User: How can a nanobody grip a site where greasy side chains sit among charged and polar ones, spread over a helix, a loop and nearby strands? The target is the bacterial UPF0102 protein A2133_11695.

Target: MNPPVDRTARGRTGEQIAASFLSERGYRVLARNQRTPLGELDLVCRESAQVVIVEVKARCNEAYGTALEAIGPRKAGRLRAAALWWLADQGLLPCAIRFDAVVVDLDGYGLPRSLHHVRDVL

Starting nanobody: EVQLVESGGGLVQPGGSLTLSCAASGFTFGIFIMAWYRQAPGKKRELVAFITKLGDTNYMDSVKGRFTISRDNAKNSVYLQMNSLRAEDTAVYYCAAMTTEELRLSWGQGTLVTVSS

Folding the sequences together gives this model.
């Protein structure tokens, strides 16, 4: 009954699903899985004039709610630093920046049972 | 309400090919995932492949390299090109889709694929 435990495939699947969901909601996906010296960015999007950095959490048959837990101050600091570094590197500053989260609960076959998008989490 | 109509099933010899098609209608807002599932007699329904609106794909291991999922967003249609068919591919194939509004799968009625000598 339990799904495969390949965390890399699950994370990749969740990010693919989140990107497509956000695109249908009017976001423009600028980049995915961007590594910086200060951390990794899951999705970089644009909504209107605002750059939106989106953290994606993918789960299978897990207790609901853990990905909606607050991003702690240390992770928030790292996420902000990584985003600024990446945007500077891409020549996209100055710009308005927002941080969102998307939690994707996957069924045993890799499709979402639920998806929750939380705006402005930092 | 999303309605999904599959076509293209039939009888084919082992090693042969078929293309399944599925057209979506009756939706108000965007379909961000389309998928093919199949159900063989006496077995549970299983995901074969999915494709997102952005073109990302995923396949079950047993069909990788033989099946190709594709999508025509202008026609709200999804296709499954099935090559090198085997007897174990015999099943009813179901189209499925998810919209941003309902966040649950909608299903077609299915199309039968029989791979037999």
């Amino acid at each position: 009954m339990n799904p495969p435990v390949d965390r890399t495939a699950r994370g990749r699947t969740g990010e693919q699903i989140a990107a497509s969901f956000l695109s249908e909601r009017g976001y423009r996906v600028l980049a995915r899985n961007q590594r910086t010296p200060l951390g990794e960015l899951d999705l970089v999007c644009r909504e209107s004039a605002q750059v939106v950095i989106v953290e994606v959490k993918a789960r299978c048959n897990e207790a609901y709610g853990t990905a909606l837990e607050a991003i702690g101050p240390r992770k928030a600091g790292r996420l902000r630093a990584a985003a600024l570094w990446w945007l500077a590197d891409q020549g996209l500053l100055p710009c308005a920046i927002r941080f969102d989260a998307v939690v994707v609960d996957l069924d045993g076959y890799g499709l979402p049972r639920s998806l929750h998008h939380v705006r402005d989490v930092l | 309400e999303v309605q999904l109509v599959e076509s293209g099933g039939g009888l084919v010899q082992p090693g042969g090919s078929l293309t399944l098609s599925c057209a979506a209608s009756g939706f108000t807002f965007g379909i961000f995932i389309m998928a093919w599932y199949r159900q063989a007699p006496g077995k549970k329904r299983e995901l074969v492949a999915f494709i997102t609106k952005l073109g990302d794909t995923n396949y079950m291991d047993s069909v990788k390299g033989r099946f190709t999922i594709s999508r025509d967003n202008a026609k709200n249609s999804v296709y499954l090109q099935m090559n090198s068919l085997r007897a174990e591919d015999t099943a009813v194939y179901y189209c499925a889709a998810m919209t941003t509004e309902e966040l649950r799968l909608s299903w077609g009625q299915g199309t039968l694929v029989t791979v037999s000598s």

Expert: It has to cover nonpolar surface while giving polar groups partners. All structures and binding effects here are computed, not measured. With each chain numbered sequentially, not by an antibody scheme, binder Phe32 lies against target Ile17, Ser20 and Phe21. Binder Lys53 and Asp56 form salt bridges with target Glu24 and Arg32, respectively.

User: The first round mutates the binder with Asp56→Pro, Thr100→Ser and Glu101→Leu. What happens?

Expert: Affinity is expected to fall sharply. No reliable pose emerges, but proline cannot keep the salt bridge to target Arg32, and serine offers less surface to target Phe21, Glu24 and Arg25. The start remains the current lead.

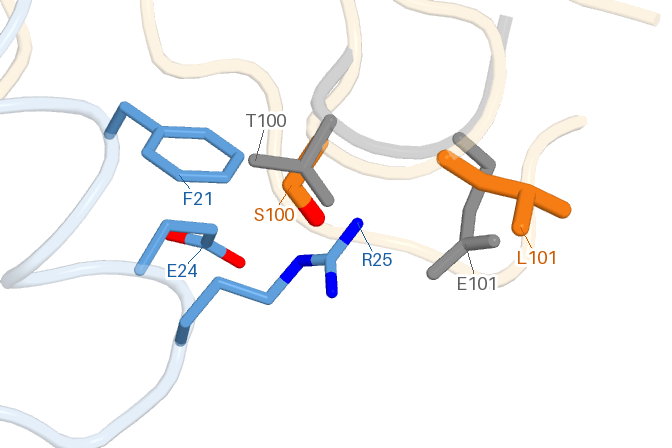
Thr100→Ser and Glu101→Leu, old side chains gray and new orange, with target Phe21, Glu24 and Arg25 in blue. Each close-up shows one of several predicted models, with close polar atoms joined by dashes; a bond that most other predictions lack is treated as absent in the text.

User: What about Phe32→Asn and Met98→Asn?

Expert: They are expected to reduce affinity greatly. The binder's placement becomes uncertain, perhaps because small amides poorly replace the nonpolar cover over target Ile17, Phe21 and Pro112.

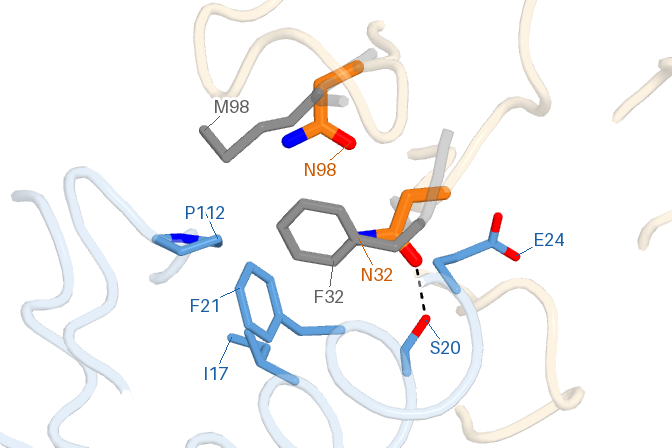
Phe32→Asn and Met98→Asn beside target Ile17, Phe21 and Pro112.

User: And Phe29→Ser, Ile33→Val and Leu103→Gly?

Expert: This set is expected to enhance affinity and becomes the current lead. Binder Val33 keeps target Ile17 but releases target Leu111, while binder Gly103 gives up target Phe21. Binder Ser29 grazes target Glu24, which gains a backbone hydrogen bond from binder Gly30, and binder Phe50 reaches target Ile17. Smaller side chains may let the loops settle differently, though no mutation can be credited alone.

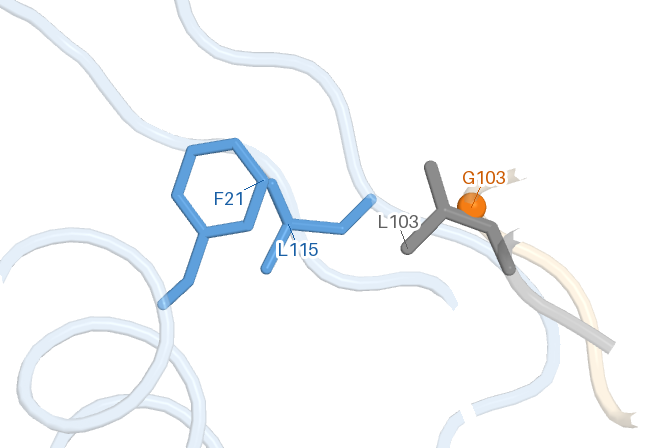
Leu103→Gly beside target Phe21 and Leu115.

User: How do Met98→Tyr and Gly103→His fare?

Expert: A large reduction in affinity is expected. The tyrosine still meets target Pro112 and the histidine reaches target Phe21, but binder Thr52 and Asn58 both lose target Gln16. The added CDR3 rings may displace CDR2.

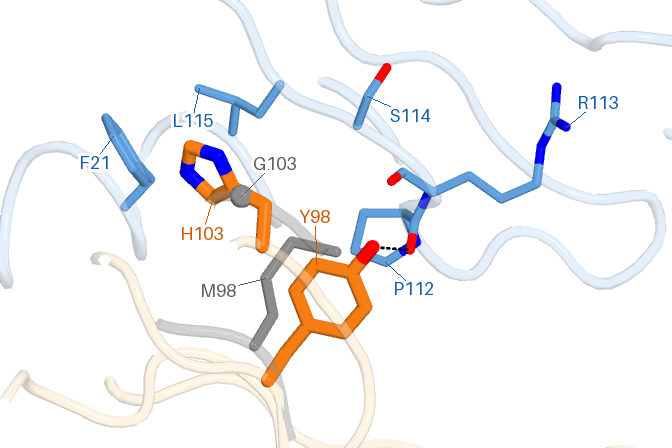
Met98→Tyr and Gly103→His beside target Phe21 and Pro112.

User: What of Val33→Asp, Asn58→Gly and Met98→Leu?

Expert: Predicted affinity drops steeply, with no dependable pose. Aspartate would put charge against nonpolar target Ile17, glycine removes the amide that bonded to target Gln16, and leucine reshapes the contact with target Pro112.

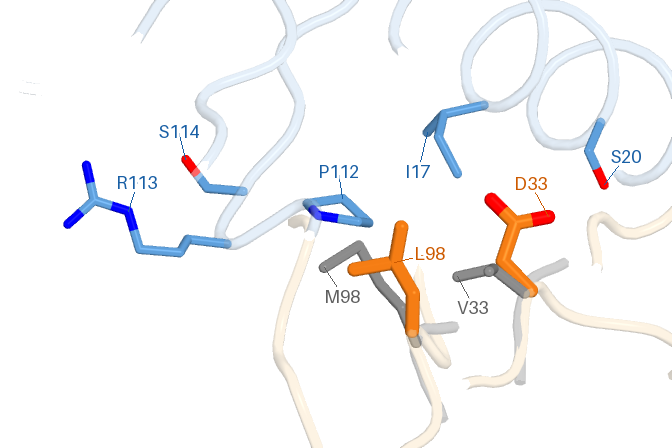
Met98→Leu and Val33→Asp, overlaid on the earlier pose, near target Ile17 and Pro112.

User: Gly30→Thr, Ile31→Arg and Thr52→Gln?

Expert: These are expected to reduce affinity markedly, and the complex is unresolved. Binder Thr52 sat against target Gln16 and Ser20, where glutamine may be too long. Replacing binder Gly30 might also disturb its backbone bond to target Glu24.

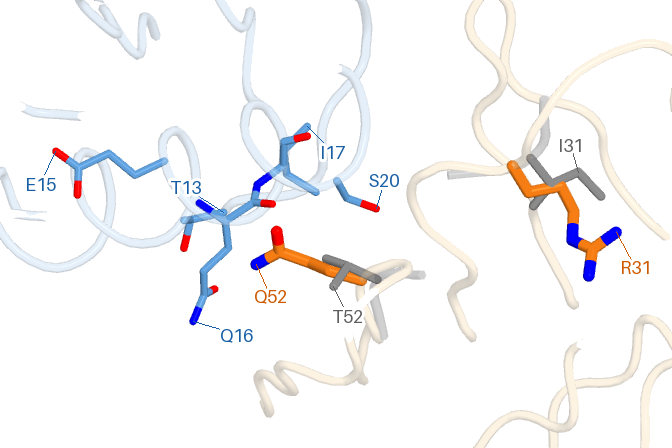
Thr52→Gln and Ile31→Arg, overlaid on the earlier pose, near target Gln16 and Ser20.

User: What follows from Phe32→Tyr, Phe50→Val and Leu54→Phe?

Expert: Much lower affinity is expected, without a clear binding geometry. Tyrosine brings a hydroxyl toward greasy target Ile17 and Phe21, valine shortens the reach to target Thr13, and phenylalanine may crowd target Ala19 and Ser23.

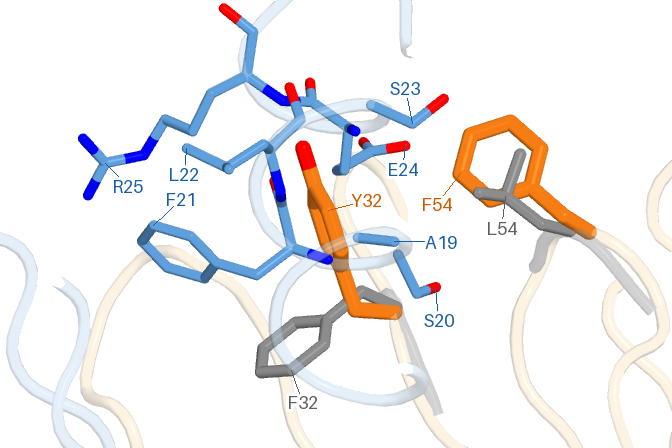
Phe32→Tyr and Leu54→Phe, overlaid on the earlier pose, near target Ala19, Phe21 and Ser23.

User: And Gly30→Arg with Gly103→Leu?

Expert: The pair is expected to enhance affinity, and both carry forward into the current lead. Binder Arg30 keeps the backbone bond to target Glu24. The restored leucine now rests on target Ser114 and Leu115, which glycine only skimmed, plausibly burying more surface. Binder Phe32, Phe50 and Lys53 gain target Pro112, Gly110 and Ser23, respectively, while some contacts go, including binder Leu47 with target Leu111. Neither mutation's share is isolated.

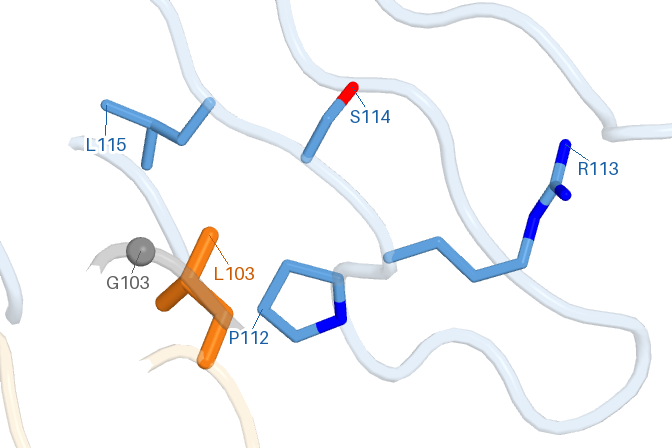
Gly103→Leu beside target Ser114 and Leu115.

User: What about Ser29→Phe, Arg30→Gly and Val33→Tyr?

Expert: Expected affinity is greatly reduced, and the binder cannot be placed reliably. Two mutations restore starting residues. The third puts a large ring where valine just brushed target Ile17 and Leu111, possibly shifting CDR1.

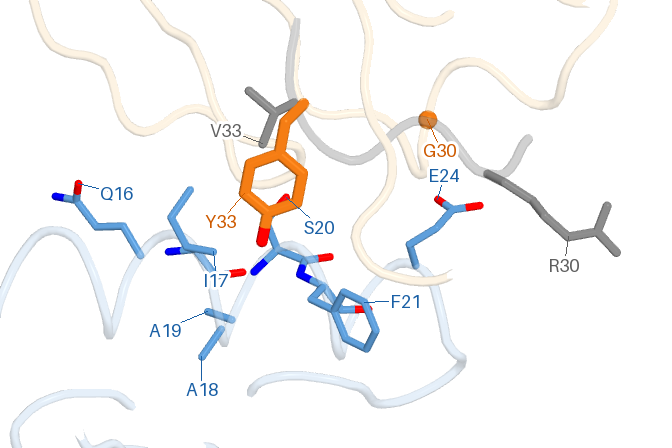
Val33→Tyr and Arg30→Gly, overlaid on the earlier pose, near target Ile17 and Glu24.

User: Phe50→Thr, Leu54→Met and Asn58→Tyr?

Expert: This round is expected to reduce affinity severely. With the pose in doubt, possible causes include losing the ring over target Ile17, Gly110 and Leu111, and the amide bonded to target Thr13. Methionine is also more flexible than the leucine beside target Ala19.

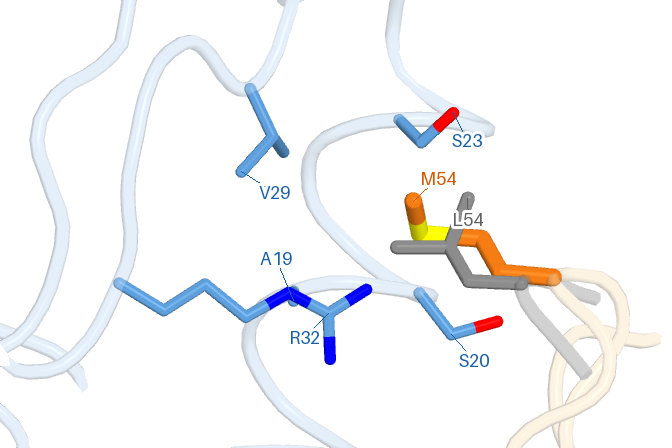
Leu54→Met beside target Ala19, Ser20, Ser23 and Val29.

User: How about Ser29→Phe, Val33→Asp and Asn58→Ala?

Expert: Far weaker binding is predicted, with no settled arrangement. Alanine's side chain cannot hydrogen-bond to target Thr13, and burying aspartate near target Ile17 and Leu111 would probably be costly.

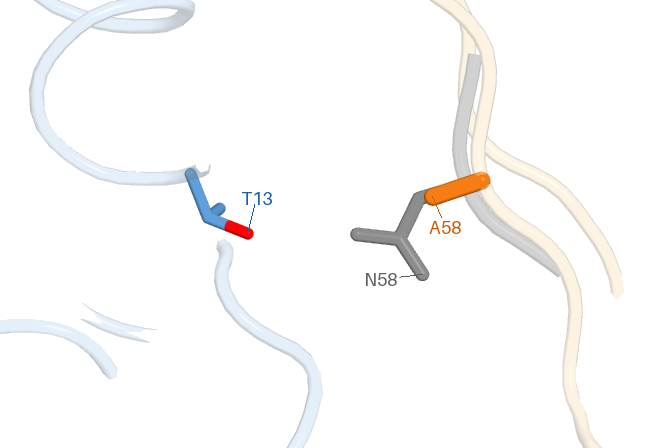
Asn58→Ala, overlaid on the earlier pose, near target Thr13.

User: What do Phe32→Ser and Thr100→Leu do?

Expert: They are expected to reduce affinity heavily. The new contacts are uncertain, but serine removes the ring spanning target Phe21 and Pro112, and leucine may forfeit threonine's hydrogen bond to target Arg25.

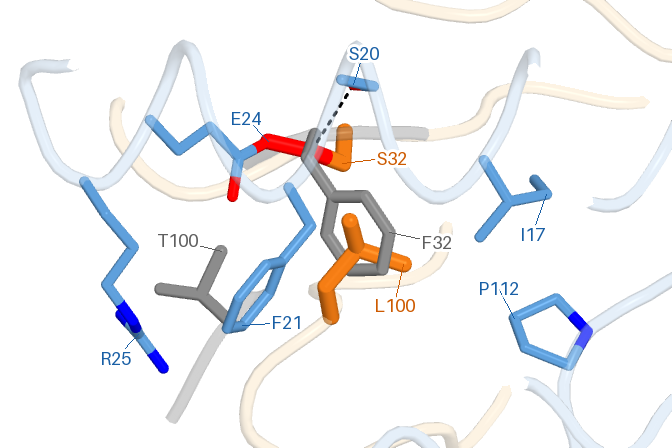
Thr100→Leu and Phe32→Ser beside target Phe21, Arg25 and Pro112.

User: And Ser29→His, Val33→Ile and Met98→Gln?

Expert: A steep loss of affinity is expected. Histidine still grazes target Glu24, isoleucine presses on target Ile17, Leu111 and Pro112, and glutamine adds a hydrogen bond to that proline's backbone. Binder Leu47 regains target Leu111, while binder Phe50 loses target Ile17. These contacts do not explain so large a drop.

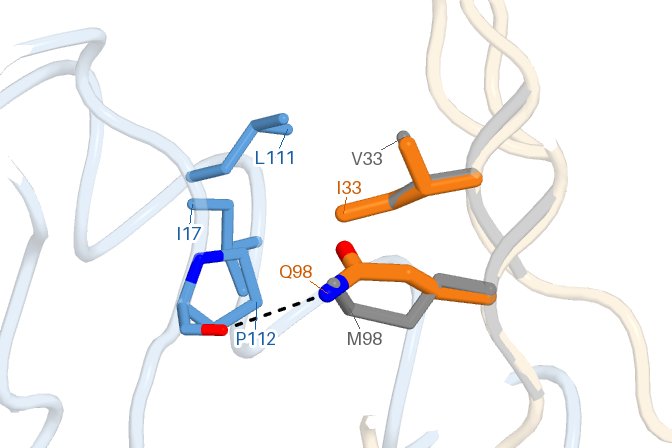
Val33→Ile and Met98→Gln beside target Ile17, Leu111 and Pro112.

User: Arg30→His, Phe32→Tyr and Asn58→His?

Expert: Modelled affinity falls far below the current lead's, and no trustworthy pose appears. The added hydroxyl may suit the surface around target Phe21 poorly, and histidine may miss asparagine's bond to target Thr13.

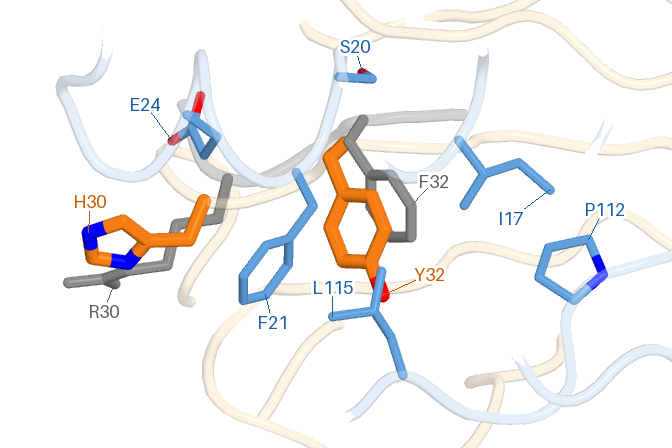
Phe32→Tyr and Arg30→His beside target Phe21, Glu24 and Pro112.

User: What comes of Phe32→Pro, Val33→Gly and Thr52→Pro?

Expert: Together they are expected to reduce affinity drastically, leaving the geometry undefined. Proline restricts the backbone and lacks an amide hydrogen, so it could upset both binder Phe32's backbone bond to target Ser20 and binder Thr52's fit against that serine.

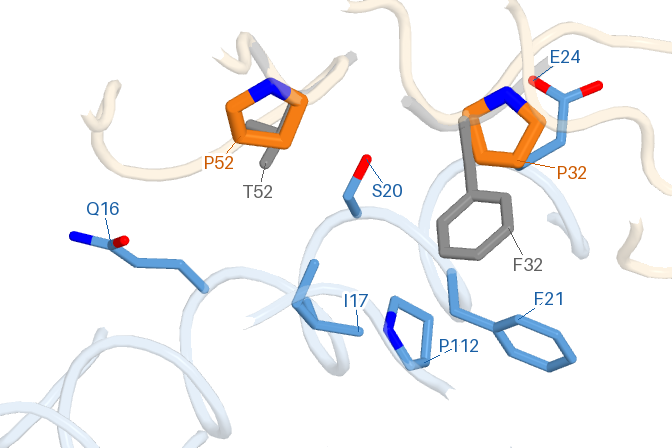
Phe32→Pro and Thr52→Pro, overlaid on the earlier pose, near target Ser20 and Phe21.

User: Leu54→Ile with Asp56→Tyr?

Expert: The expectation is much reduced affinity, with no convincing placement. Tyrosine lacks the charge that paired with target Arg32, and isoleucine's earlier branching may fit less well against target Ala19, Ser23 and Val29.

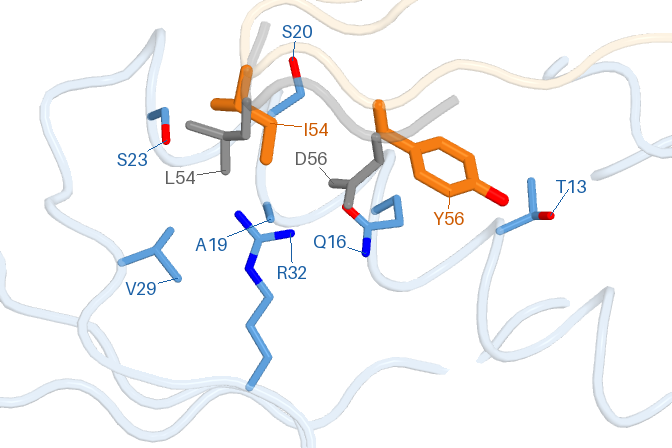
Leu54→Ile and Asp56→Tyr beside target Ala19, Val29 and Arg32.

User: How do Val33→Tyr and Lys53→Asn compare?

Expert: They are expected to reduce affinity substantially. Asparagine keeps the backbone bond to target Ser20 but trades the salt bridge with target Glu24 for a hydrogen bond. Tyrosine meets target Ile17 and Pro112, while binder Phe32 leaves that proline. Binder Tyr37 and Leu47 yield target Tyr109 to binder Lys44, suggesting a shifted fit.

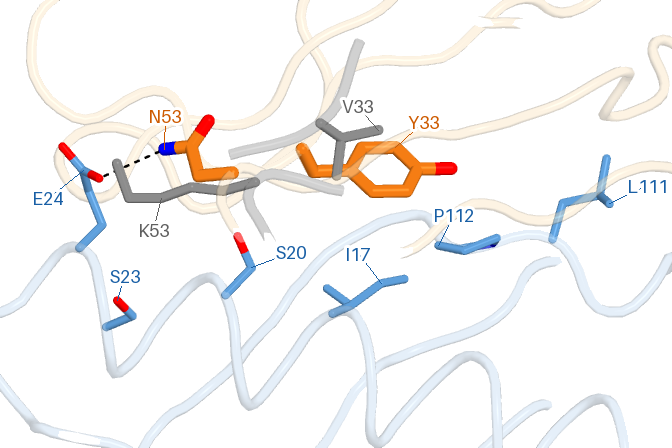
Lys53→Asn and Val33→Tyr beside target Ile17, Glu24 and Pro112.

User: And Thr52→Asn with Leu103→Tyr?

Expert: Computed affinity declines sharply, and the pose is unreliable. Asparagine may fit awkwardly against target Ser20, or tyrosine may be too bulky beside target Ser114 and Leu115.

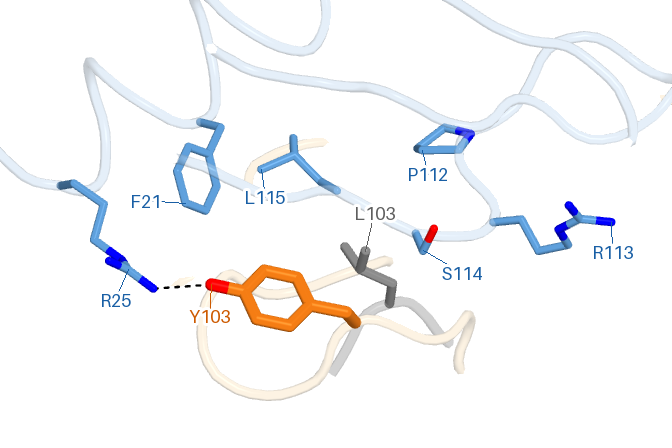
Leu103→Tyr beside target Phe21, Ser114 and Leu115.

User: What about Arg30→Thr, Met98→Phe and Leu103→Trp?

Expert: These are expected to reduce affinity by a wide margin. No firm pose results, but two rigid rings could crowd target Pro112, Ser114 and Leu115, and threonine might perturb the backbone bond to target Glu24.

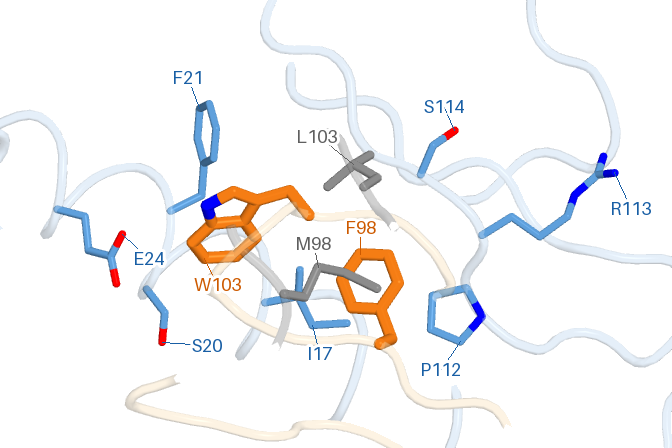
Leu103→Trp and Met98→Phe beside target Phe21, Pro112 and Ser114.

User: Which design is best overall?

Expert: The lead from round eight, which differs from the start by Phe29→Ser, Gly30→Arg and Ile33→Val. Its expected affinity is far higher than the start's, although its modelled interface is only moderately confident.

Its sequence: EVQLVESGGGLVQPGGSLTLSCAASGFTSRIFVMAWYRQAPGKKRELVAFITKLGDTNYMDSVKGRFTISRDNAKNSVYLQMNSLRAEDTAVYYCAAMTTEELRLSWGQGTLVTVSS

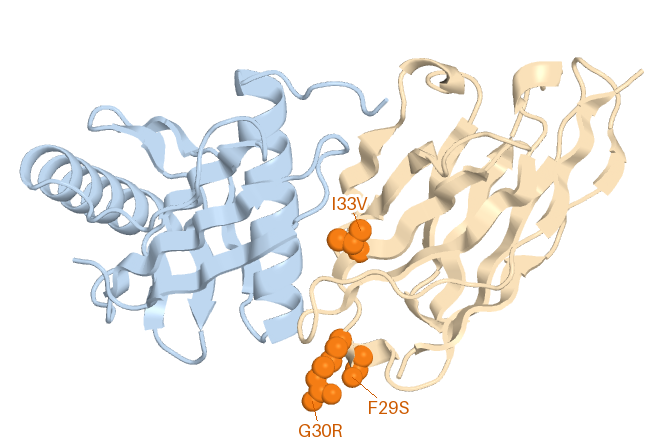
The whole complex, target pale blue and binder pale orange, with Phe29→Ser, Gly30→Arg and Ile33→Val as orange spheres.

User: What does this target want from a binder?

Expert: Mutations came in groups, so each position's preference is an inference. The predictions favor a nonpolar center: binder Phe32 over target Phe21, binder Phe50 over target Ile17 and Leu111, and aliphatic binder Leu54, Met98 and Leu103 against target Ala19, Pro112 and Leu115, respectively. Binder Tyr37 and Leu47 cover target Tyr109.

Around this they favor complementary charges, with binder Lys53 facing target Glu24 and binder Asp56 facing target Arg32. Binder Asn58 and Thr100 supply hydrogen bonds to target Thr13 and Arg25, and backbone bonds hold target Ser20 and Glu24. Compact residues appear to suit binder positions 29, 33 and 52.

In the binder, the predictions disfavor combinations that replace Phe32 or Phe50, remove either salt bridge, put charge at position 33, or add aromatic bulk at 33, 98 or 103.